Redesigning a nanobody against the adaptor protein ClpS

The target is the ATP-dependent Clp protease adaptor ClpS from Bacteroidota: MRFHFEEDTEVLEQEEVDTGSGEQCELTVFNDDVNTFDHVIQTLIEVCRHSQEQAEQCTYIIHYKGKCAVKVGSFEELVPMRNAICDRGISAEVL

The starting nanobody, numbered sequentially rather than by an antibody scheme, is: QVQLVESGGRLVQTGGSLRLSCAASGDTFSIFAVGWFRQAPGKEREFVAAITWRSGFTYYADSVAGRFTISRDNAKNTVALQMNSLKPEDTAIYYCAALADGYSRSAYTYWGQGTQVTVSS

A model of the two together, with the target as the first chain:
């Protein structure tokens, strides 16, 4: 079975009056060689509310593809999650 | 440390089937995923299939999807690759590989020694 966890490939910033309210952003986690697989998995479960299976799948993709979009939502929803992930030593961004 | 031993490689005819096995030993609780890779003469090693250890999600290279099935038996610490509808281009040394967490927050890939699969026309 094939999935797509890649971030949006288009530049989606709204340059006019849009503030990002209602706009869908992606919380993306990036690979590093410092963190164990188990640490990344537990972080995704605790912060992003992934099931064990989702976290394992995303962790596999992060390892082999370099990154994975782990959550979609508004900027306001995702920033606290990004910060929590980063506080645990894992590289993440809201894109 | 994780050690992997492959078995089951042999000569088969085109259209035939073969089942490879990979036995894991050592620190098997550190295993995140196990996969199969293959290397034909003069080519780079390529991904074939993988399975996550705990949840059993599977991944397949496009070239084998629908013909090969990866499975695991965590009670026996083994992973199997069922290969059906074999073609001459499946001829290769097949390697089992484990992605596992290391001692000091490192992750490692551990490799078996390989098992030869030859598909005759």
């Amino acid at each position: 079975m094939r999935f797509h966890f890649e971030e949006d490939t288009e530049v989606l910033e709204q340059e006019e009056v849009d503030t990002g309210s209602g706009e869908q952003c992606e919380l993306t986690v990036f690979n590093d060689d410092v963190n164990t697989f188990d640490h990344v998995i537990q972080t995704l479960i605790e912060v992003c509310r992934h099931s064990q299976e989702q976290a394992e799948q995303c962790t596999y993709i992060i390892h082999y593809k370099g990154k994975c979009a782990v959550k979609v939502g508004s900027f306001e929803e995702l920033v606290p999650m990004r910060n929590a992930i980063c506080d645990r030593g894992i590289s993440a961004e809201v894109l | 440390q994780v050690q992997l031993v492959e078995s089951g490689g042999r000569l088969v005819q085109t259209g035939g089937s073969l089942r490879l096995s990979c036995a894991a030993s050592g620190d098997t609780f550190s295993i995140f995923a196990v996969g199969w890779f293959r290397q034909a003469p003069g080519k780079e090693r390529e991904f074939v299939a993988a399975i996550t250890w705990r949840s059993g999600f599977t991944y397949y290279a496009d070239s084998v999807a629908g013909r090969f099935t990866i499975s695991r038996d965590n009670a026996k610490n083994t992973v199997a690759l069922q290969m059906n509808s074999l073609k001459p281009e499946d001829t290769a040394i097949y390697y089992c590989a484990a992605l596992a967490d290391g001692y000091s927050r490192s992750a490692y890939t551990y490799w078996g020694q390989g098992t030869q699969v030859t598909v005759s026309s």

Every structure and effect described here comes from computational prediction, not from measurement.

The first step is R54Y/S55K, which, if tested, should come out far behind the starting sequence, our initial working design. In the binder's CDR2, Ser55 hydrogen-bonds to target Glu56 through both side chain and backbone, while Arg54 only grazes the target. The variant cannot be placed reliably, perhaps because the larger side chains disturb this close fit.

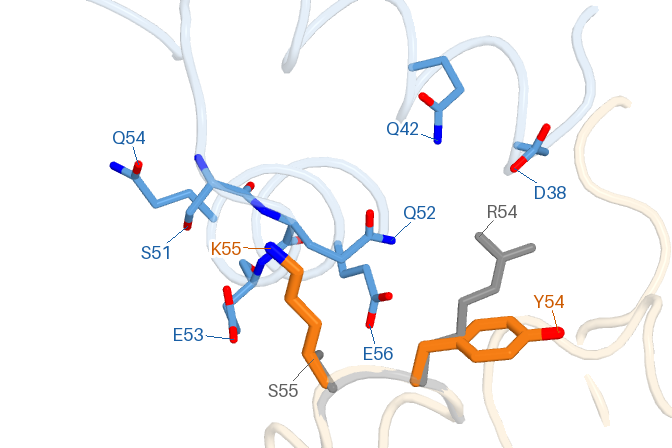
R54Y/S55K laid onto the earlier pose near target Gln52, Glu53 and Glu56, with old side chains gray, new ones orange and target residues blue. Dashes in these pictures mark polar contacts in a single prediction; the text counts only contacts that most of the models share.

After T52I/R54H, predicted binding remains comparable, and the working design stands. Binder Thr52 hydrogen-bonds to target Glu56, whereas isoleucine rests against Glu56 and Gln57 in a shifted complex. His54 is peripheral, like the arginine. Added surface contact may offset the lost bond.

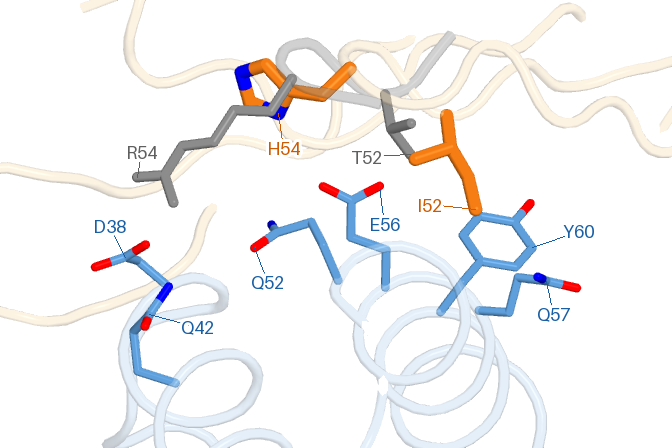
T52I/R54H beside target Glu56 and Gln57.

F32Q/R105K yields a binder expected to grip the target far less firmly. Phe32 in CDR1 lies against target Phe37, Ile41, Glu56, Thr59 and Tyr60, and Arg105 in CDR3 touches Thr36. No dependable complex emerges. Polar glutamine is probably a poor replacement for a ring on this partly hydrophobic patch.

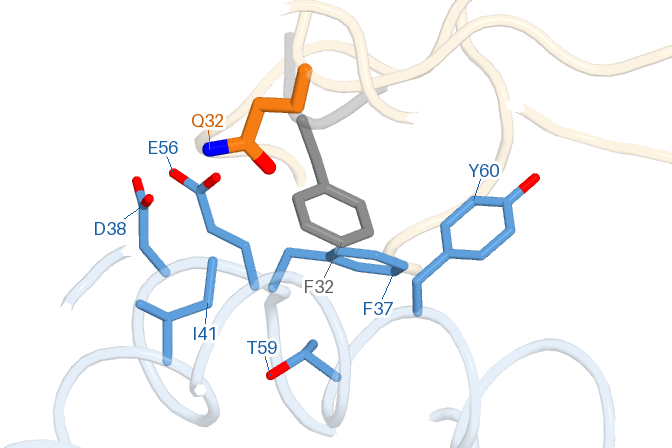
F32Q among target Phe37, Ile41, Thr59 and Tyr60.

S104I/R105G likely favors complex formation and becomes the working design. Binder Ser104 has no stable contact, but Ile104 meets target Asn31, Asp32, Phe37 and Val40, and its backbone hydrogen-bonds to Asn35 and His63. Gly105 gives up the arginine's contact with Thr36 for backbone bonds to Asn31 and Asp32. As the binder resettles, its Asp101 loses contacts, its Tyr103 reaches target Asp33 and Val34, and its Arg54 forms a salt bridge with Glu56. A hydrophobic anchor beside a flexible glycine plausibly lets the two loops pair closely.

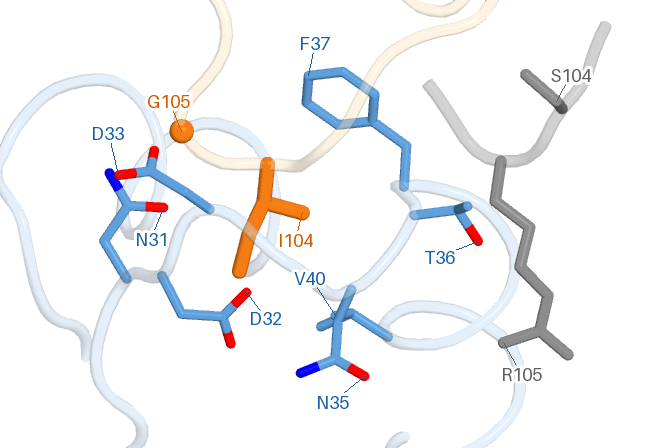
S104I/R105G near target Asn31, Asp32, Phe37 and Val40, with the old binder laid onto the new pose.

Relative to the working design, Y103F/I104T seems to disfavor complex formation. Binder Phe103 touches the same target stretch as tyrosine, Asp33 to Thr36. Thr104 keeps the backbone bonds and hydrogen-bonds to the backbone of Asp32. The contacts hardly explain the decline, though threonine offers target Phe37 and Val40 less nonpolar surface.

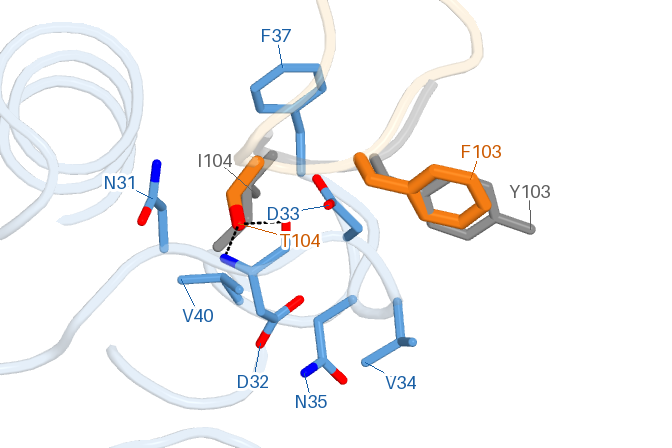
Y103F/I104T near target Asp33, Val34, Phe37 and Val40.

If R54N/F57E is tested, it should fall far behind. Binder Arg54 now forms salt bridges with target Asp38 and Glu56, and Phe57 leans on Gln57. The variant finds no convincing arrangement. Removing a positive charge and adding a negative one probably suits this acidic surface badly.

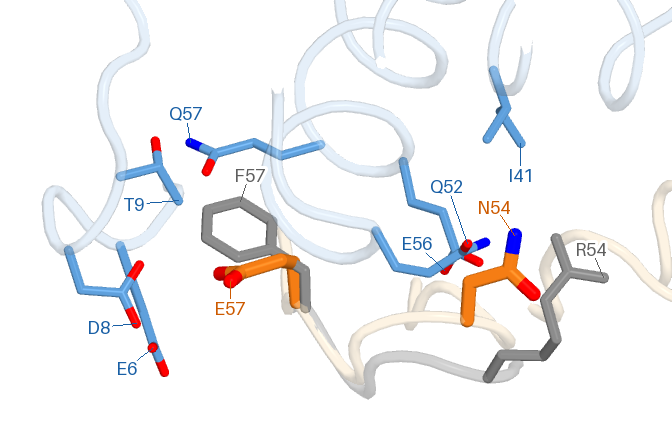
R54N/F57E laid onto the earlier pose near target Gln52, Glu56 and Gln57.

Predicted binding after T52L/Y103K stays about level, and neither substitution is kept. Binder Leu52 adds target Glu56 and Gln57 to the threonine's contact with Tyr60. Lys103 still follows Asp33, Val34 and Asn35 but misses Thr36, and a few contacts lapse elsewhere. Gains and losses may cancel.

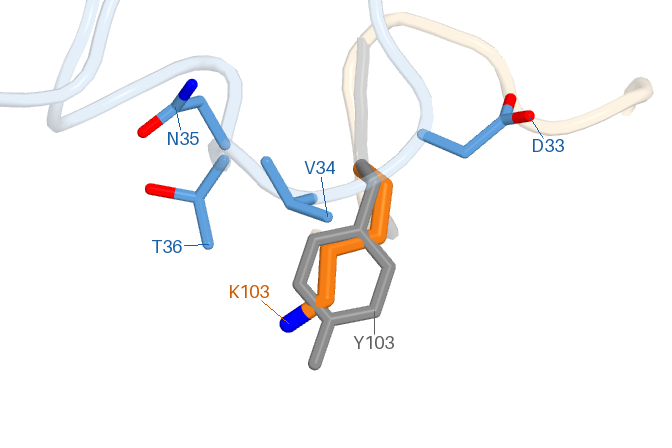
Y103K along target Asp33, Val34, Asn35 and Thr36.

F32P/F57I gives a much weaker predicted grip. Of the broad patch covered by binder Phe32, proline keeps only target Phe37 and a backbone bond to Tyr60. Ile57 reaches Glu53 and Glu56 as well as Gln57, but binder Arg54 loses its bridge to Glu56. The missing ring at 32 is a likely cause, though it is not tested alone.

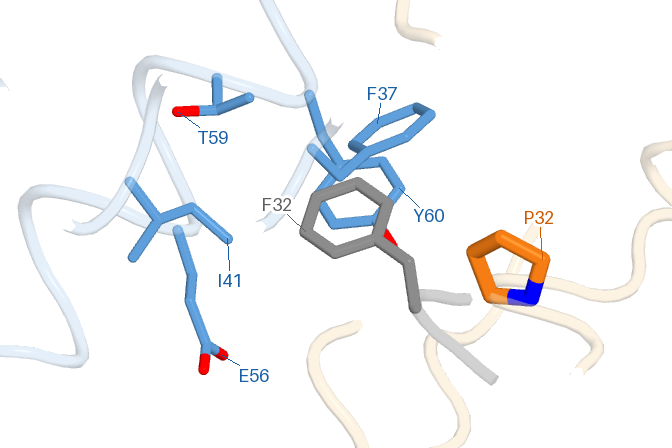
F32P facing target Phe37, Ile41 and Tyr60.

Y59H/L99F likely disfavors complex formation. Binder Tyr59 sits against target Tyr60, while histidine touches Tyr64 instead. Phe99 retains the leucine's partners, target Phe37 and His63. Binder Ser55 also loses its bonds to Glu56, which suggests that CDR2 is less well seated.

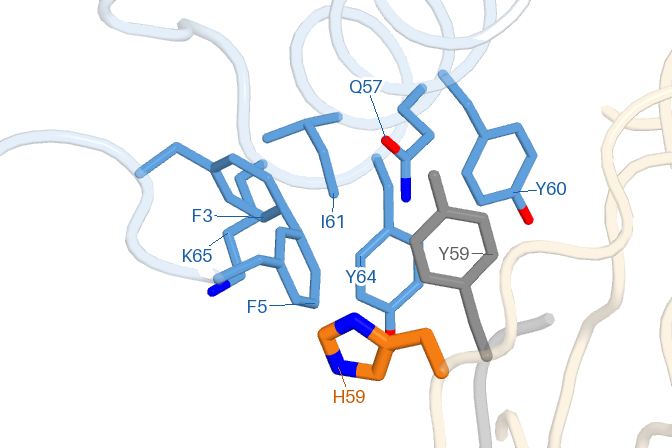
Y59H near target Tyr60 and Tyr64.

I104R/S106R seems strongly to disfavor the modelled complex. Binder Arg104 retains none of the isoleucine's contacts. Ser106 only brushes target His63, and Arg106 bonds to the backbone of Asp33. The binder moves, restoring early contacts of its Asp101 and pulling its Tyr103 off target Asp33 and Val34. A long, charged side chain appears unsuited to the site at 104.

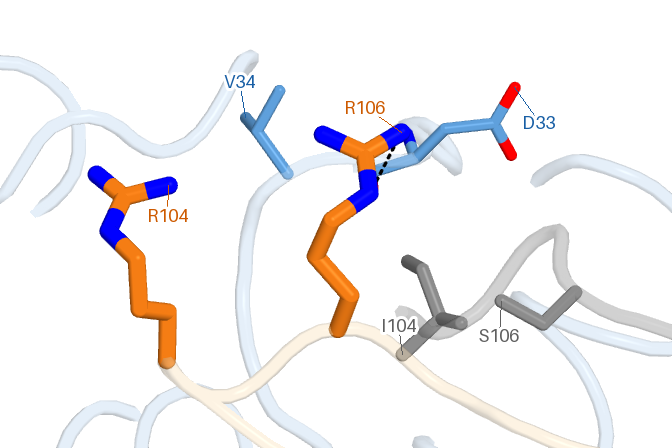
I104R/S106R near target Asp33 and Val34, with the old binder laid onto the new pose.

In a test, F32V/I104T should trail the working design by a wide margin. Both substitutions shrink binder side chains that touch target Phe37, and no trustworthy complex results. Thr104 stayed in place when paired with Phe103, so losing the ring at 32 probably adds to the damage.

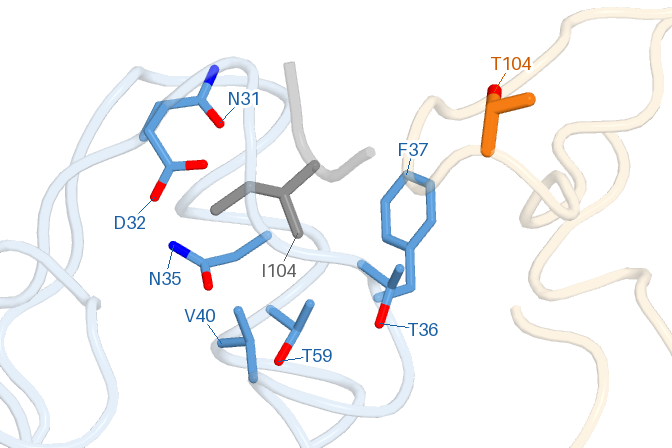
I104T laid onto the earlier pose near target Asn31, Phe37 and Val40.

Predicted binding deteriorates after S55N/I104D. Binder Asn55 still hydrogen-bonds to target Glu56 but lacks the serine's backbone bond. Asp104 makes no lasting contact, and binder Tyr103 leaves the target loop as the complex rearranges. A carboxylate would be poorly accommodated between hydrophobic groups and target Asp32.

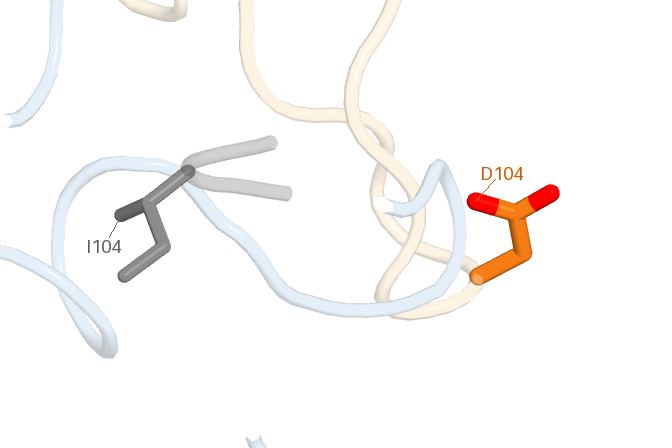
I104D, with the old binder laid onto the new pose.

G102Y/Y108V yields a binder predicted to grip far more firmly, and it becomes the working design. Binder Gly102 only skims target Thr36 and Phe37, whereas Tyr102 forms a backbone-to-backbone bond with Phe37. Val108 gives up the tyrosine's hydrogen bond to target Tyr60 and has no steady partner.

The binder also repositions. Its Phe32 leaves target Ile41 and Thr59, its Ala33 trades Tyr60 for Phe5, and its framework Phe37 meets Met1 and Arg2. The gain may come from engaging this N-terminal segment, with Tyr102 stiffening CDR3 or Val108 making room, but the two effects cannot be separated.

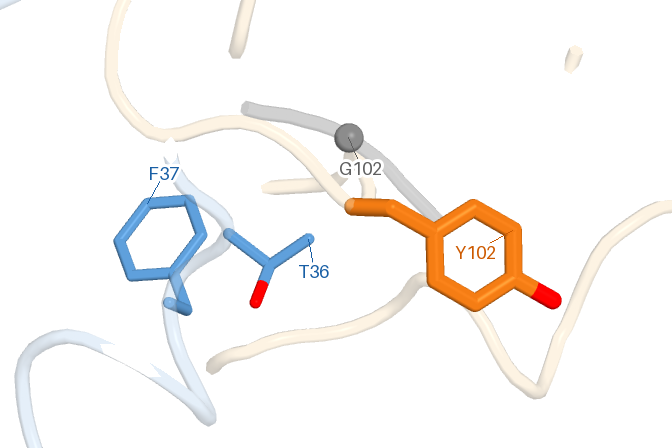
G102Y beside target Thr36 and Phe37.

A50K/F57L likely disfavors complex formation severely. Binder Ala50 now touches target Phe3, and Phe57 lies against Gln52 and Glu53. The variant has no reliable position. Lysine may be too long and polar for the space beside Phe3.

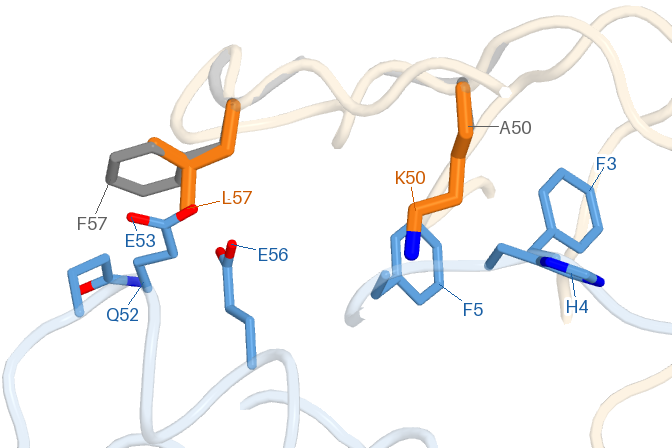
A50K/F57L laid onto the earlier pose near target Phe3, Gln52 and Glu53.

Relative to the working design, Y59D/L99Y seems to disfavor association heavily. Binder Tyr59 contacts target Phe5 and hydrogen-bonds to Glu53 and Gln57, while Leu99 meets Phe3, Tyr60 and His63. In the displaced variant, Asp59 bonds to Tyr60 and Tyr99 to Tyr64, and contacts with Met1, Arg2 and Phe5 disappear. The new bonds apparently cannot make up for the released N-terminus.

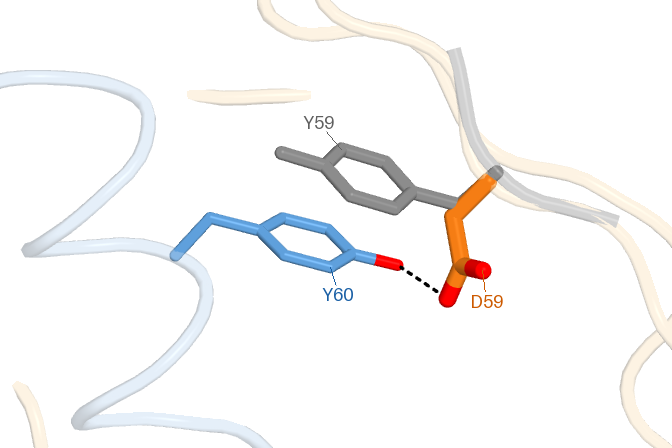
Y59D near target Tyr60, with the old binder laid onto the new pose.

If Y59F/T109L is tested, it should finish far behind. Phenylalanine lacks the hydroxyl with which binder Tyr59 can bond to target Glu53 and Gln57, and leucine replaces a threonine that scarcely reaches Phe3. No credible complex is found. The hydroxyl may matter, although Leu109 could also interfere.

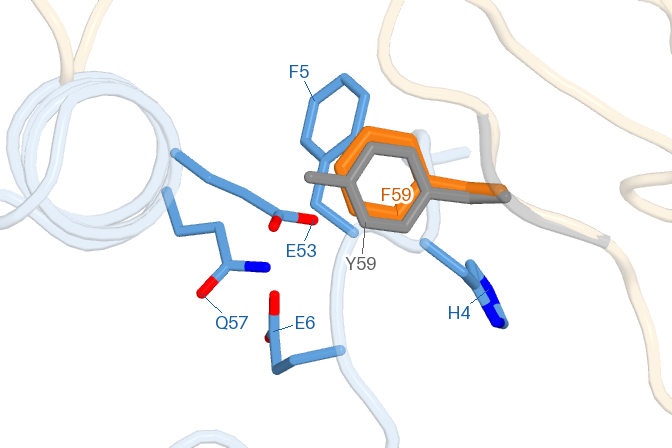
Y59F laid onto the earlier pose near target Phe5, Glu53 and Gln57.

After Y102G/I104S, predicted binding deteriorates sharply. Both binder positions revert to their starting residues and lose their hold on the target, including backbone bonds to Phe37, Asn35 and His63. The binder slides, shedding contacts with Phe3 and Phe5. Gly105 and Val108 thus appear insufficient to maintain the arrangement.

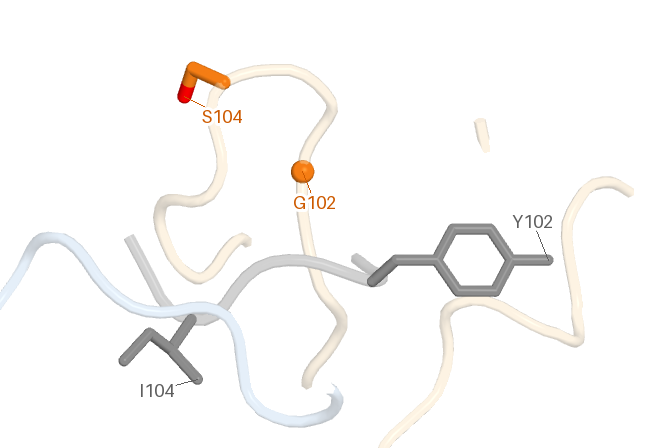
Y102G/I104S, with the old binder laid onto the new pose.

F57M/I104S is expected to grip much less firmly. It removes the binder's ring beside target Gln52 and Glu53 and its anchor against Phe37 and Val40, leaving no well-defined complex. The result again suggests a need for isoleucine at 104, though Met57 may contribute.

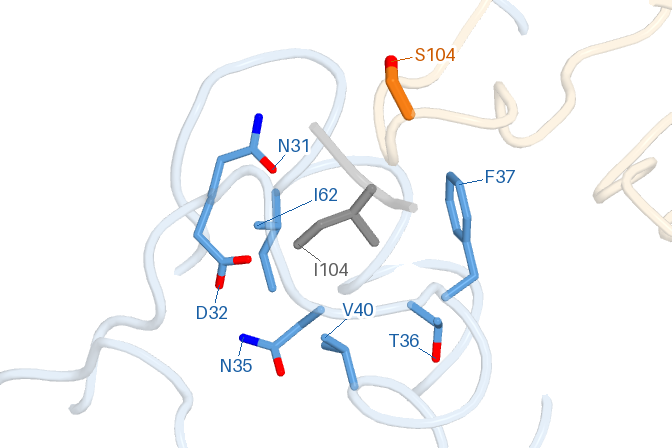
I104S laid onto the earlier pose near target Asn31, Phe37 and Val40.

A97I/Y103H likely disfavors complex formation to a large degree. Binder Ala97 lies just within reach of target Phe3, and Tyr103 covers Val34 and Thr36. The variant cannot be positioned with confidence. Since lysine was tolerated at 103 in an earlier design, crowding by Ile97 is a reasonable suspicion, but the contacts do not settle it.

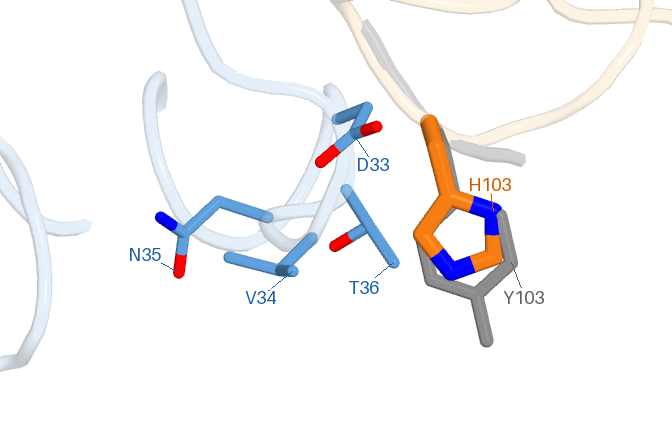
Y103H along target Asp33, Val34, Asn35 and Thr36.

The best design overall carries G102Y/S104I/R105G/Y108V. It has a confidently modelled interface and is predicted to bind far better than the start: QVQLVESGGRLVQTGGSLRLSCAASGDTFSIFAVGWFRQAPGKEREFVAAITWRSGFTYYADSVAGRFTISRDNAKNTVALQMNSLKPEDTAIYYCAALADYYIGSAVTYWGQGTQVTVSS

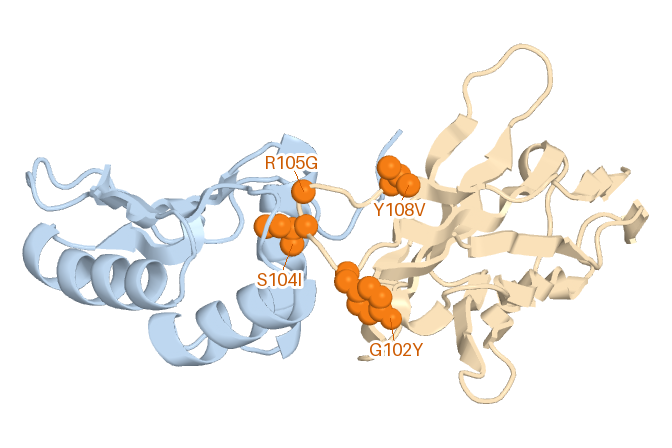
The final complex, with the target pale blue, the binder pale orange and side chains that differ from the start as orange spheres.

The predictions favor a binder whose CDR3 bonds to the target backbone at Asp32, Asn35 and Phe37. This goes with tyrosine at binder position 102, glycine at 105 and hydrophobic isoleucine at 104, set against target Phe37 and Val40. They also favor aromatic Phe32 against target Phe5, Phe37 and Tyr60, and Leu99 against Phe3, Tyr60 and His63. The target's N-terminal segment is received by small binder residues at 33 and 50 and by framework Phe37, Phe47 and Trp111, in an arrangement that appears with Tyr102 and Val108. In CDR2, the preferred set is positive Arg54 for target Asp38, small, polar Ser55 for Glu56, aromatic Phe57 beside Gln52 and Glu53, and Tyr59 with its hydroxyl for Glu53 and Gln57.

Binder position 52 appears tolerant of aliphatic residues, at least in the earlier designs. The predictions argue against polar or charged residues at 104, loss of the ring at 32, acidic groups in CDR2 and added bulk near target Phe3. Because every substitution is made in a pair, each single-position preference remains an inference.